The binder covers a pocket lined with aromatic and aliphatic side chains, along with the loops around its rim, on a peptidyl-prolyl cis-trans isomerase from Pontibacter.

Target sequence: MQETASGIHYFVLTPGTGAQVKTGDFVEVHYLGKFVDKPTFDASTKFDSSYDRGAPLSFVVGASQVIDGWDEVLPLMTVGEEARFYIPSGLAYGPCPRQGAIPPNTVLSFDIKVLSAK

Starting binder, a 66-residue minibinder: MKSIAEQIEEFLEENGYDIEALAEYIAERWEKAGWPQQARIRTTLLNILEEMEDDEAIEKMESVTQ

Modelled complex:
């Protein structure tokens, strides 16, 4: 398990075979987001998934179009890679959200698979 | 490649701080967004409106971004 300076913990599920994702890239990803509310990832409650929508999520990396934690971790990945990230709530909502479904001082999990980067 | 903040601020400039029009603009984007985009939209939108101290607009945007 690896850790970033901002406190994101992660490990690779499937190594990528493609190009390094860079800040500024337009990416397509599939993801599965879960609360960390059970002893195992498989048993934990899902709150969102692009797999359920049948289409990947697209955005520009590092452009503040997604939560801060994603802008931080996408440049660590390569195309084809899938990794599991544990992202503190402060990197999702910031330190003082006016209102959120997620309590402060909690962690969200995301499995992210990079499908393309251009 | 505009941030969410730049997009919202630009909308408000072009439309003369029209909260009803903003609500429609946000609702359309919200429906097409995944959660990581939605979280960014909600946080950014509410921070902008808090700086303007417009509590009615904040309440309206909270209802649009549920």
């Amino acid at each position: 398990m690896q850790e970033t300076a901002s406190g994101i913990h992660y490990f690779v599920l499937t190594p990528g075979t493609g190009a390094q994702v860079k800040t500024g890239d337009f990416v397509e990803v599939h993801y599965l987001g879960k609360f960390v509310d059970k002893p195992t990832f498989d048993a934990s409650t899902k709150f969102d998934s692009s797999y359920d929508r049948g289409a990947p999520l697209s955005f520009v990396v590092g452009a503040s179009q997604v939560i801060d934690g994603w802008d931080e971790v996408l440049p660590l990945m390569t195309v084809g890679e899938e990794a599991r990230f544990y992202i503190p709530s402060g990197l999702a909502y910031g330190p003082c959200p006016r209102q959120g479904a997620i309590p402060p001082n909690t962690v969200l999990s995301f499995d992210i698979k990079v499908l393309s980067a251009k | 490649m505009k941030s969410i903040a730049e997009q919202i601020e630009e909308f408000l400039e072009e439309n003369g701080y029209d909260i009803e029009a903003l609500a429609e603009y946000i609702a359309e984007r919200w429906e097409k967004a995944g959660w990581p985009q939605q979280a960014r939209i909600r946080t950014t939108l509410l921070n902008i409106l808090e700086e303007m101290e417009d509590d009615e607009a904040i309440e309206k945007m909270e209802s649009v971004t549920q």

All structures here are computed, and every verdict on binding comes from a prediction, not a measurement.

The binder's third helix places Trp35 and Pro36 in the pocket, while its N-terminus lies along the target loop around Gln65. Each design is made from the best design so far and compared with it.

The first design carries S63E, at a serine in the binder's fourth helix with no steady target contact. Predicted binding is essentially unchanged. The glutamate finds no partner either, and it is not kept.

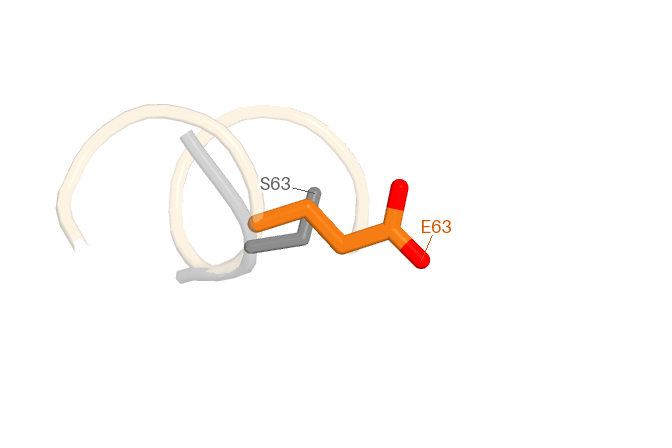
S63E, with no target residue near enough to draw; close-ups show old side chains in gray, new ones in orange and target residues in blue. Throughout, dashed lines are the polar contacts of just the one model drawn; the discussion ignores those that don't recur across predictions.

In E9R/R40K, Glu9 has no lasting contact, whereas Arg40 packs against the target's Ser64, Gln65 and Val66, hydrogen bonds to the Val66 backbone and forms a salt bridge with Asp68. The pair is predicted to boost binding and is carried forward. Lys40 keeps the packing and salt bridge without the hydrogen bond, Arg9 makes no steady contact, and the binder's Ile4 gains a backbone hydrogen bond with the target's Ser64. Either mutation could be responsible.

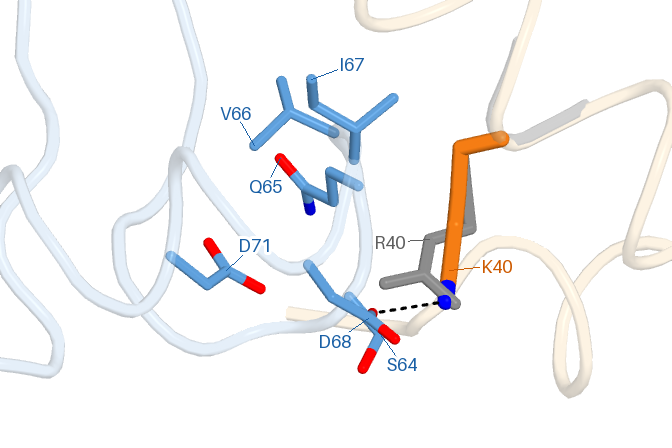
R40K beside target residues Ser64 through Asp68 and Asp71.

T44S removes a methyl group from a third-helix threonine that has no stable contact with the target. The modelled interaction gets stronger, so Ser44 stays. It has no stable contact either, leaving the gain unexplained.

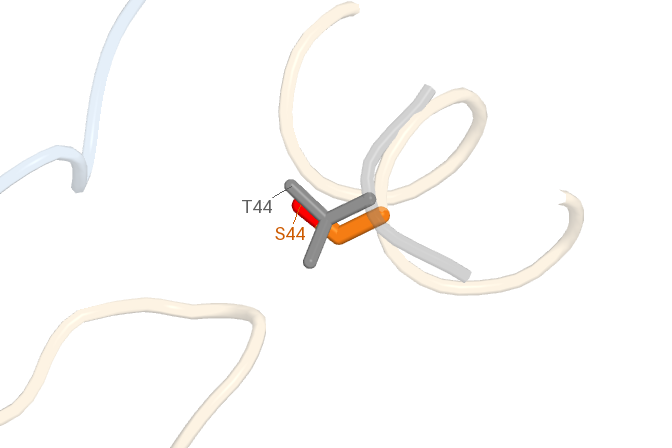
T44S, with no target residue close enough to show.

S3I/T43I replaces two small polar residues that rest on the target's Ser64 and Tyr93, respectively. This is a far poorer predicted binder. Both isoleucines keep those partners, and contacts with the target's Arg98 appear, but the binder's Lys2 and Ile4 lose their hydrogen bonds to the Gln65 loop. The added bulk may displace the N-terminus.

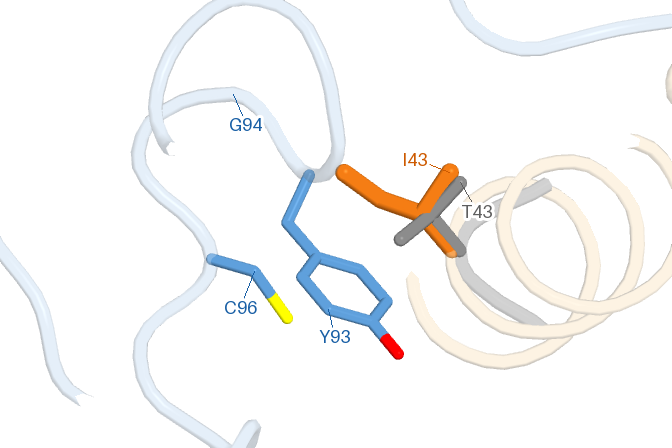
T43I near the target's Tyr93, Gly94 and Cys96.

A39H enlarges a third-helix alanine that only grazes the target's Ile67 and Ala92. It is expected to reduce affinity sharply. The histidine packs against both and against Tyr93, adding hydrogen bonds to the target backbone, yet the binder's Trp35 loses its bond to the target's Tyr31. The ring probably makes room for itself by shifting the tryptophan.

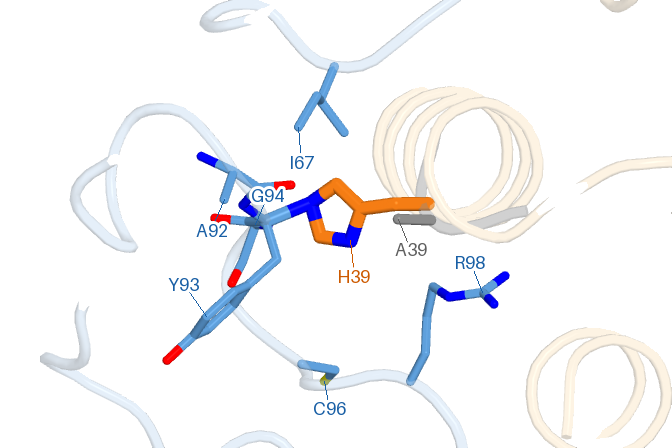
A39H among target residues including Ile67, Ala92 and Tyr93.

I4L/K40D alters Ile4, which contacts the target's Ser64 and Gln65, and Lys40, which pairs with its Asp68. The modelled interaction becomes much weaker, and no reliable binding arrangement emerges. Repulsion between Asp40 and the target's Asp68 is a plausible cause, though the leucine may contribute.

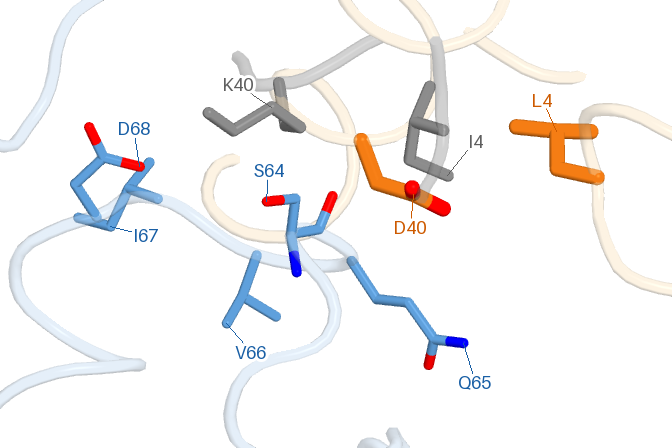
K40D and I4L with the target's Ser64 through Asp68.

In K2Y/Q37T, Lys2 has a backbone hydrogen bond to the target's Gln65, and Gln37 lies against its Leu57 while hydrogen bonding to the Ser58 backbone. The mutations are predicted to diminish binding. Tyr2 preserves its bond, but Thr37 loses the one to Ser58 and only brushes the surface. Threonine may be too short, although its effect is not isolated.

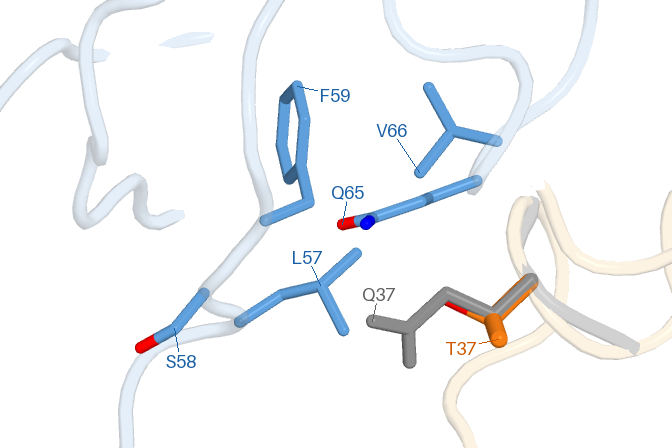
Q37T beside the target's Leu57, Ser58, Phe59, Gln65 and Val66.

P36F/E62H changes Pro36, which nestles among the target's Tyr31, Leu57, Val66 and Trp70 and shares a backbone hydrogen bond with Ile67, and Glu62, which currently has no steady partner. Expected affinity falls steeply, and the binder cannot be placed with confidence. The likelier culprit is phenylalanine crowding a site shaped for proline, the residue this enzyme family acts on.

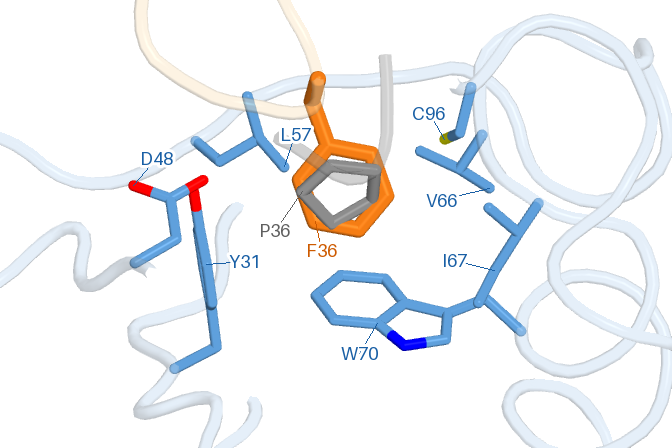
P36F amid target residues including Tyr31, Leu57, Val66 and Trp70.

N47R puts a long, positive side chain in place of a third-helix asparagine with no persistent contact. Predicted binding hardly moves. The arginine does not engage the target either, so Asn47 remains.

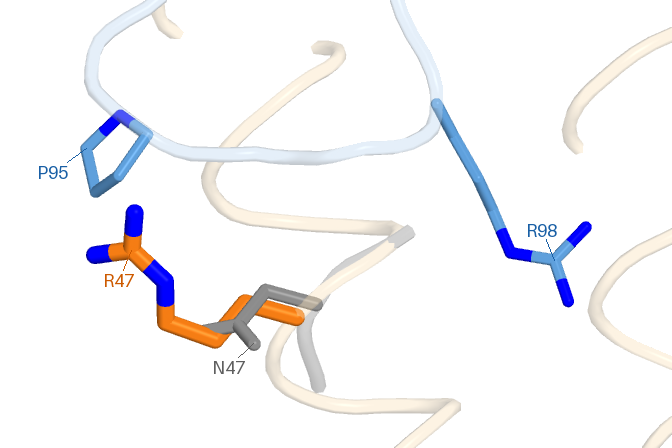
N47R near the target's Pro95 and Arg98.

Q37H/E50D swaps the glutamine that contacts the target's Leu57 and Ser58, and shortens Glu50, which at this stage has no regular partner. The combination is predicted to weaken binding greatly. His37 keeps the glutamine's contacts and adds others with the target's Gln65 and Val66, while Asp50 skims its Arg98. These contacts offer no clear explanation.

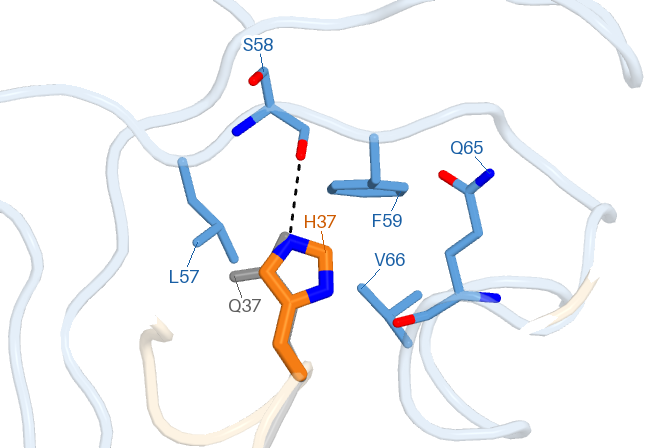
Q37H with the target's Leu57, Ser58, Phe59, Gln65 and Val66.

E50D alone shortens that same unpaired glutamate. Expected affinity stays about level, and the mutation is set aside. Asp50 forms a salt bridge with the target's Arg98, as does the binder's Asp55, while Trp35 loses contact with the target's Ile102. This result points to His37 as the problem in the previous design, perhaps because a rigid ring fits less well than glutamine.

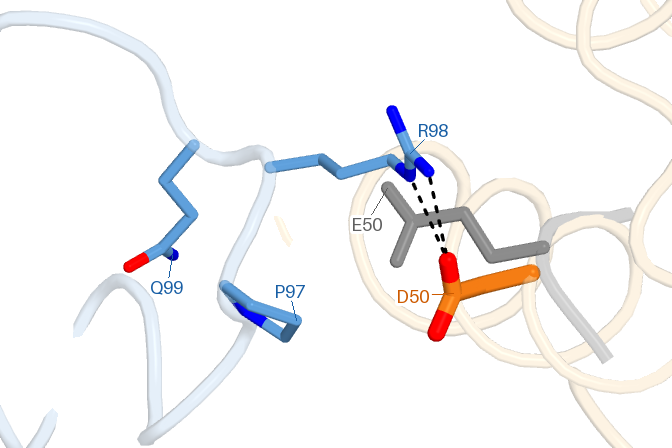
E50D near the target's Pro97, Arg98 and Gln99.

R9E/L46F restores the original glutamate at position 9 and enlarges Leu46 in the third helix; neither outgoing residue holds a steady contact. The modelled interaction is about as strong as before, and the pair is not adopted. Phe46 lies against the target's Arg98, which also gains a salt bridge from the binder's Glu62, while Glu9 has no partner.

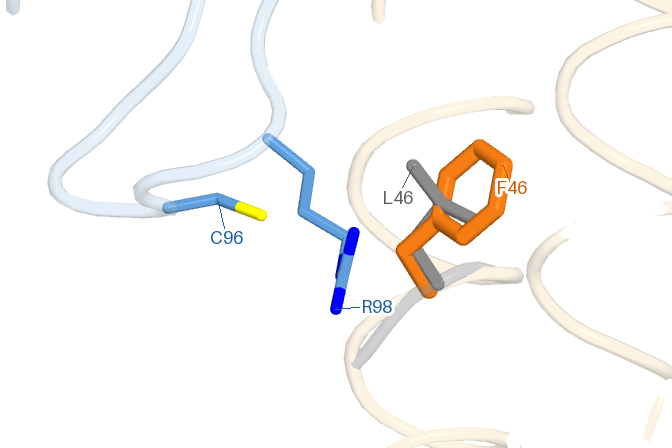
L46F beside the target's Cys96 and Arg98.

P36H/Q37E replaces both the proline in the pocket and the glutamine that bonds to the target's Ser58. The result is a much poorer predicted binder, with no dependable placement on the target. Histidine is probably too large and polar for the proline's site, and glutamate lacks glutamine's ability to donate a side-chain hydrogen bond. Their effects cannot be separated.

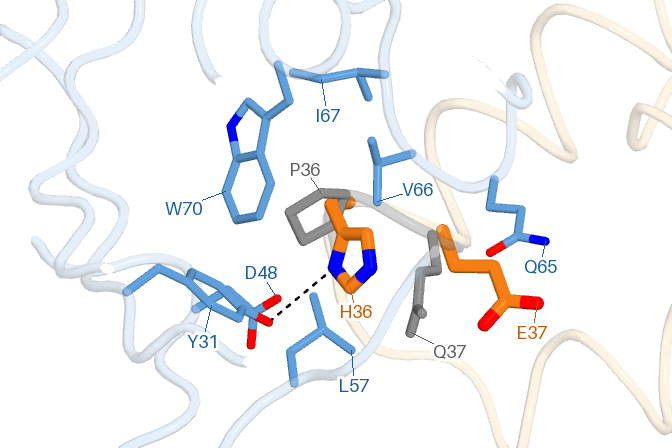
P36H and Q37E with target residues including Tyr31, Leu57, Val66 and Trp70.

M1G/L46F removes the methionine side chain that rests on the target's Val60 and again replaces the unengaged Leu46. This is expected to enhance affinity, and both mutations join the best design so far. Gly1 lightly touches the target's Ala63 and Gln65, while Phe46 and Glu62 again engage its Arg98. An aromatic ring suits arginine's flat, charged end, but R9E/L46F made those contacts without a predicted gain. Either Gly1 helps here, or losing Arg9 offset a benefit there.

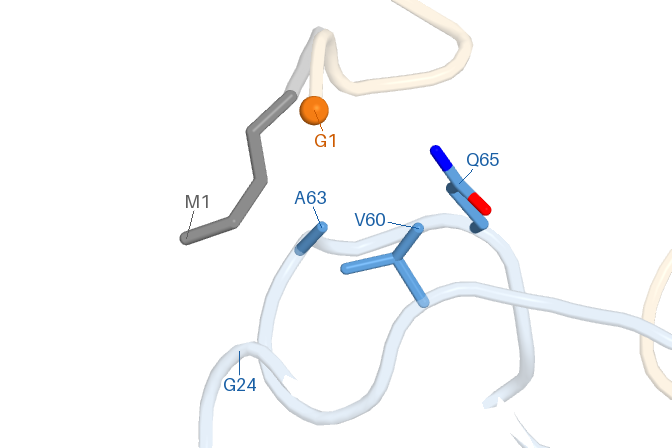
M1G near the target's Gly24, Val60, Ala63 and Gln65.

I4N/W35M changes Ile4, on the target's Gln65 loop, and Trp35, which packs against the target's Phe47, Asp48, Ile67, Ala92, Tyr93, Ile102, Leu108 and Phe110. The pair is predicted to diminish binding severely. Met35 reaches only part of that lining, the binder's Pro36 loses the target's Leu57 and Val66, and Asn4 no longer hydrogen bonds to the loop. An underfilled pocket and a loosened N-terminus may both matter.

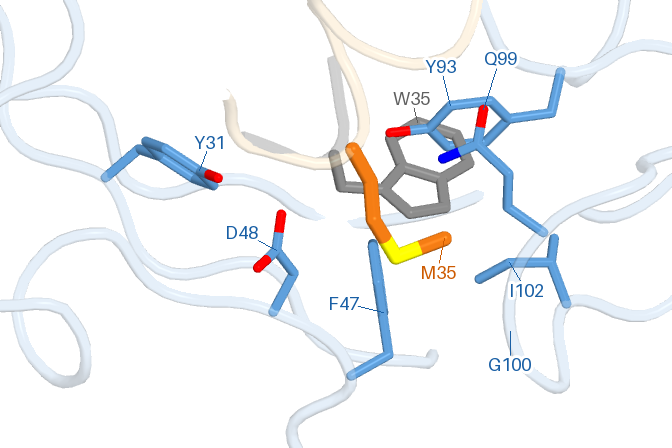
W35M among target residues including Phe47, Asp48, Tyr93 and Ile102.

E62F replaces the glutamate now paired with the target's Arg98. The modelled interaction weakens. Phe62 makes only glancing contact with the arginine, suggesting that a ring here cannot stand in for the salt bridge.

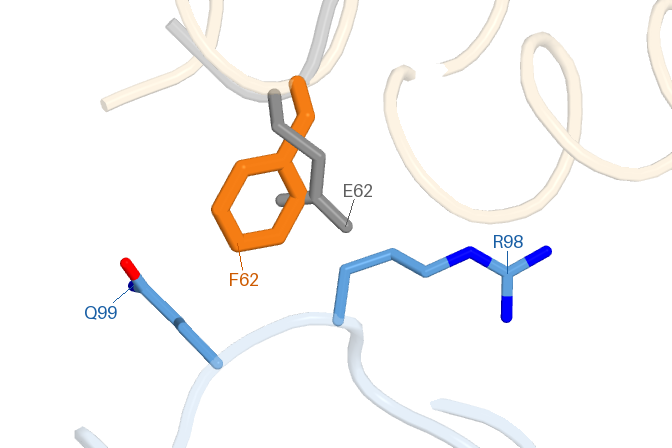
E62F beside the target's Arg98 and Gln99.

S3A/G34K alters Ser3, which rests on the target's Ser64, and Gly34, a loop residue just skimming its Tyr31, Asp48, Arg53 and Leu57. Predicted binding is far weaker. Ala3 makes little contact, and Lys34 presses against the target's Leu57 and similarly charged Arg53. The binder's Trp35 and Lys2 both lose their backbone hydrogen bonds. Repulsion and crowding at the rim are plausible causes, though Ala3 may share the blame.

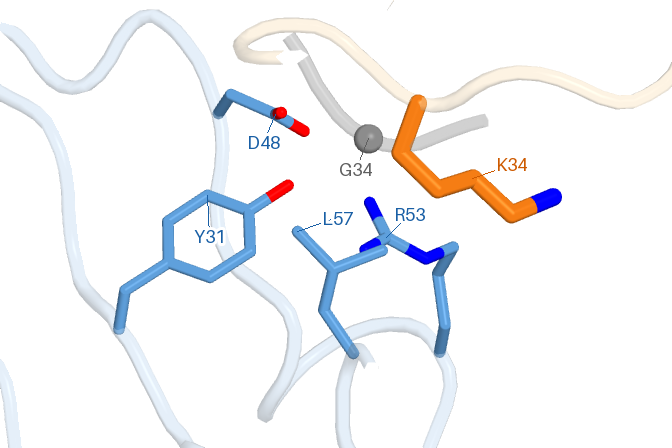
G34K with the target's Tyr31, Asp48, Arg53 and Leu57.

The best design overall carries M1G/E9R/R40K/T44S/L46F. It is a far better predicted binder than the starting design, and its interface is modelled with confidence.

Final sequence: GKSIAEQIREFLEENGYDIEALAEYIAERWEKAGWPQQAKIRTSLFNILEEMEDDEAIEKMESVTQ

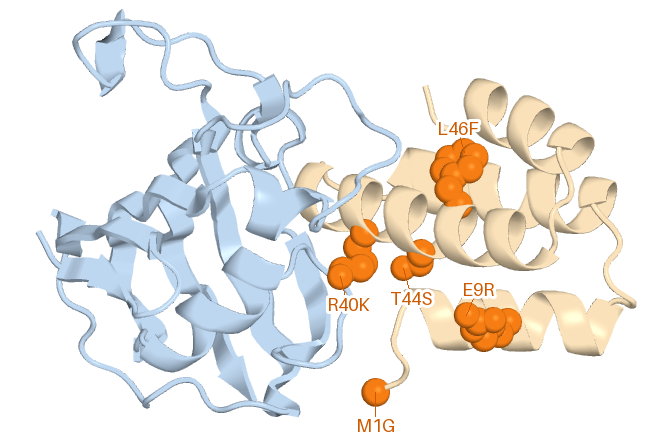
The final complex, with the target in pale blue, the binder in pale orange and side chains that differ from the start as orange spheres.

For this target, the predictions favor a binder that fills the pocket with a large aromatic residue at position 35 and a compact proline at 36. Around them, they favor glycine at 34, glutamine at 37 to reach the target's Ser58 backbone, a small residue at 39, and a positive side chain at 40 facing the target's Asp68. The binder's Lys2, Ser3 and Ile4 are best left lying along the Gln65 loop with their backbone hydrogen bonds intact. The target's Arg98 is suited by an acid at binder position 62 and accommodates phenylalanine at 46. Ser44 is also preferred, for reasons the contacts do not reveal.

The predictions argue against placing like charges near the target's Asp68 or Arg53, shrinking the tryptophan, and adding bulk at binder positions 34, 36 or 39, although much of this evidence comes from paired mutations. Extra contacts at the rim are not expected to help if they unsettle the residues in the pocket.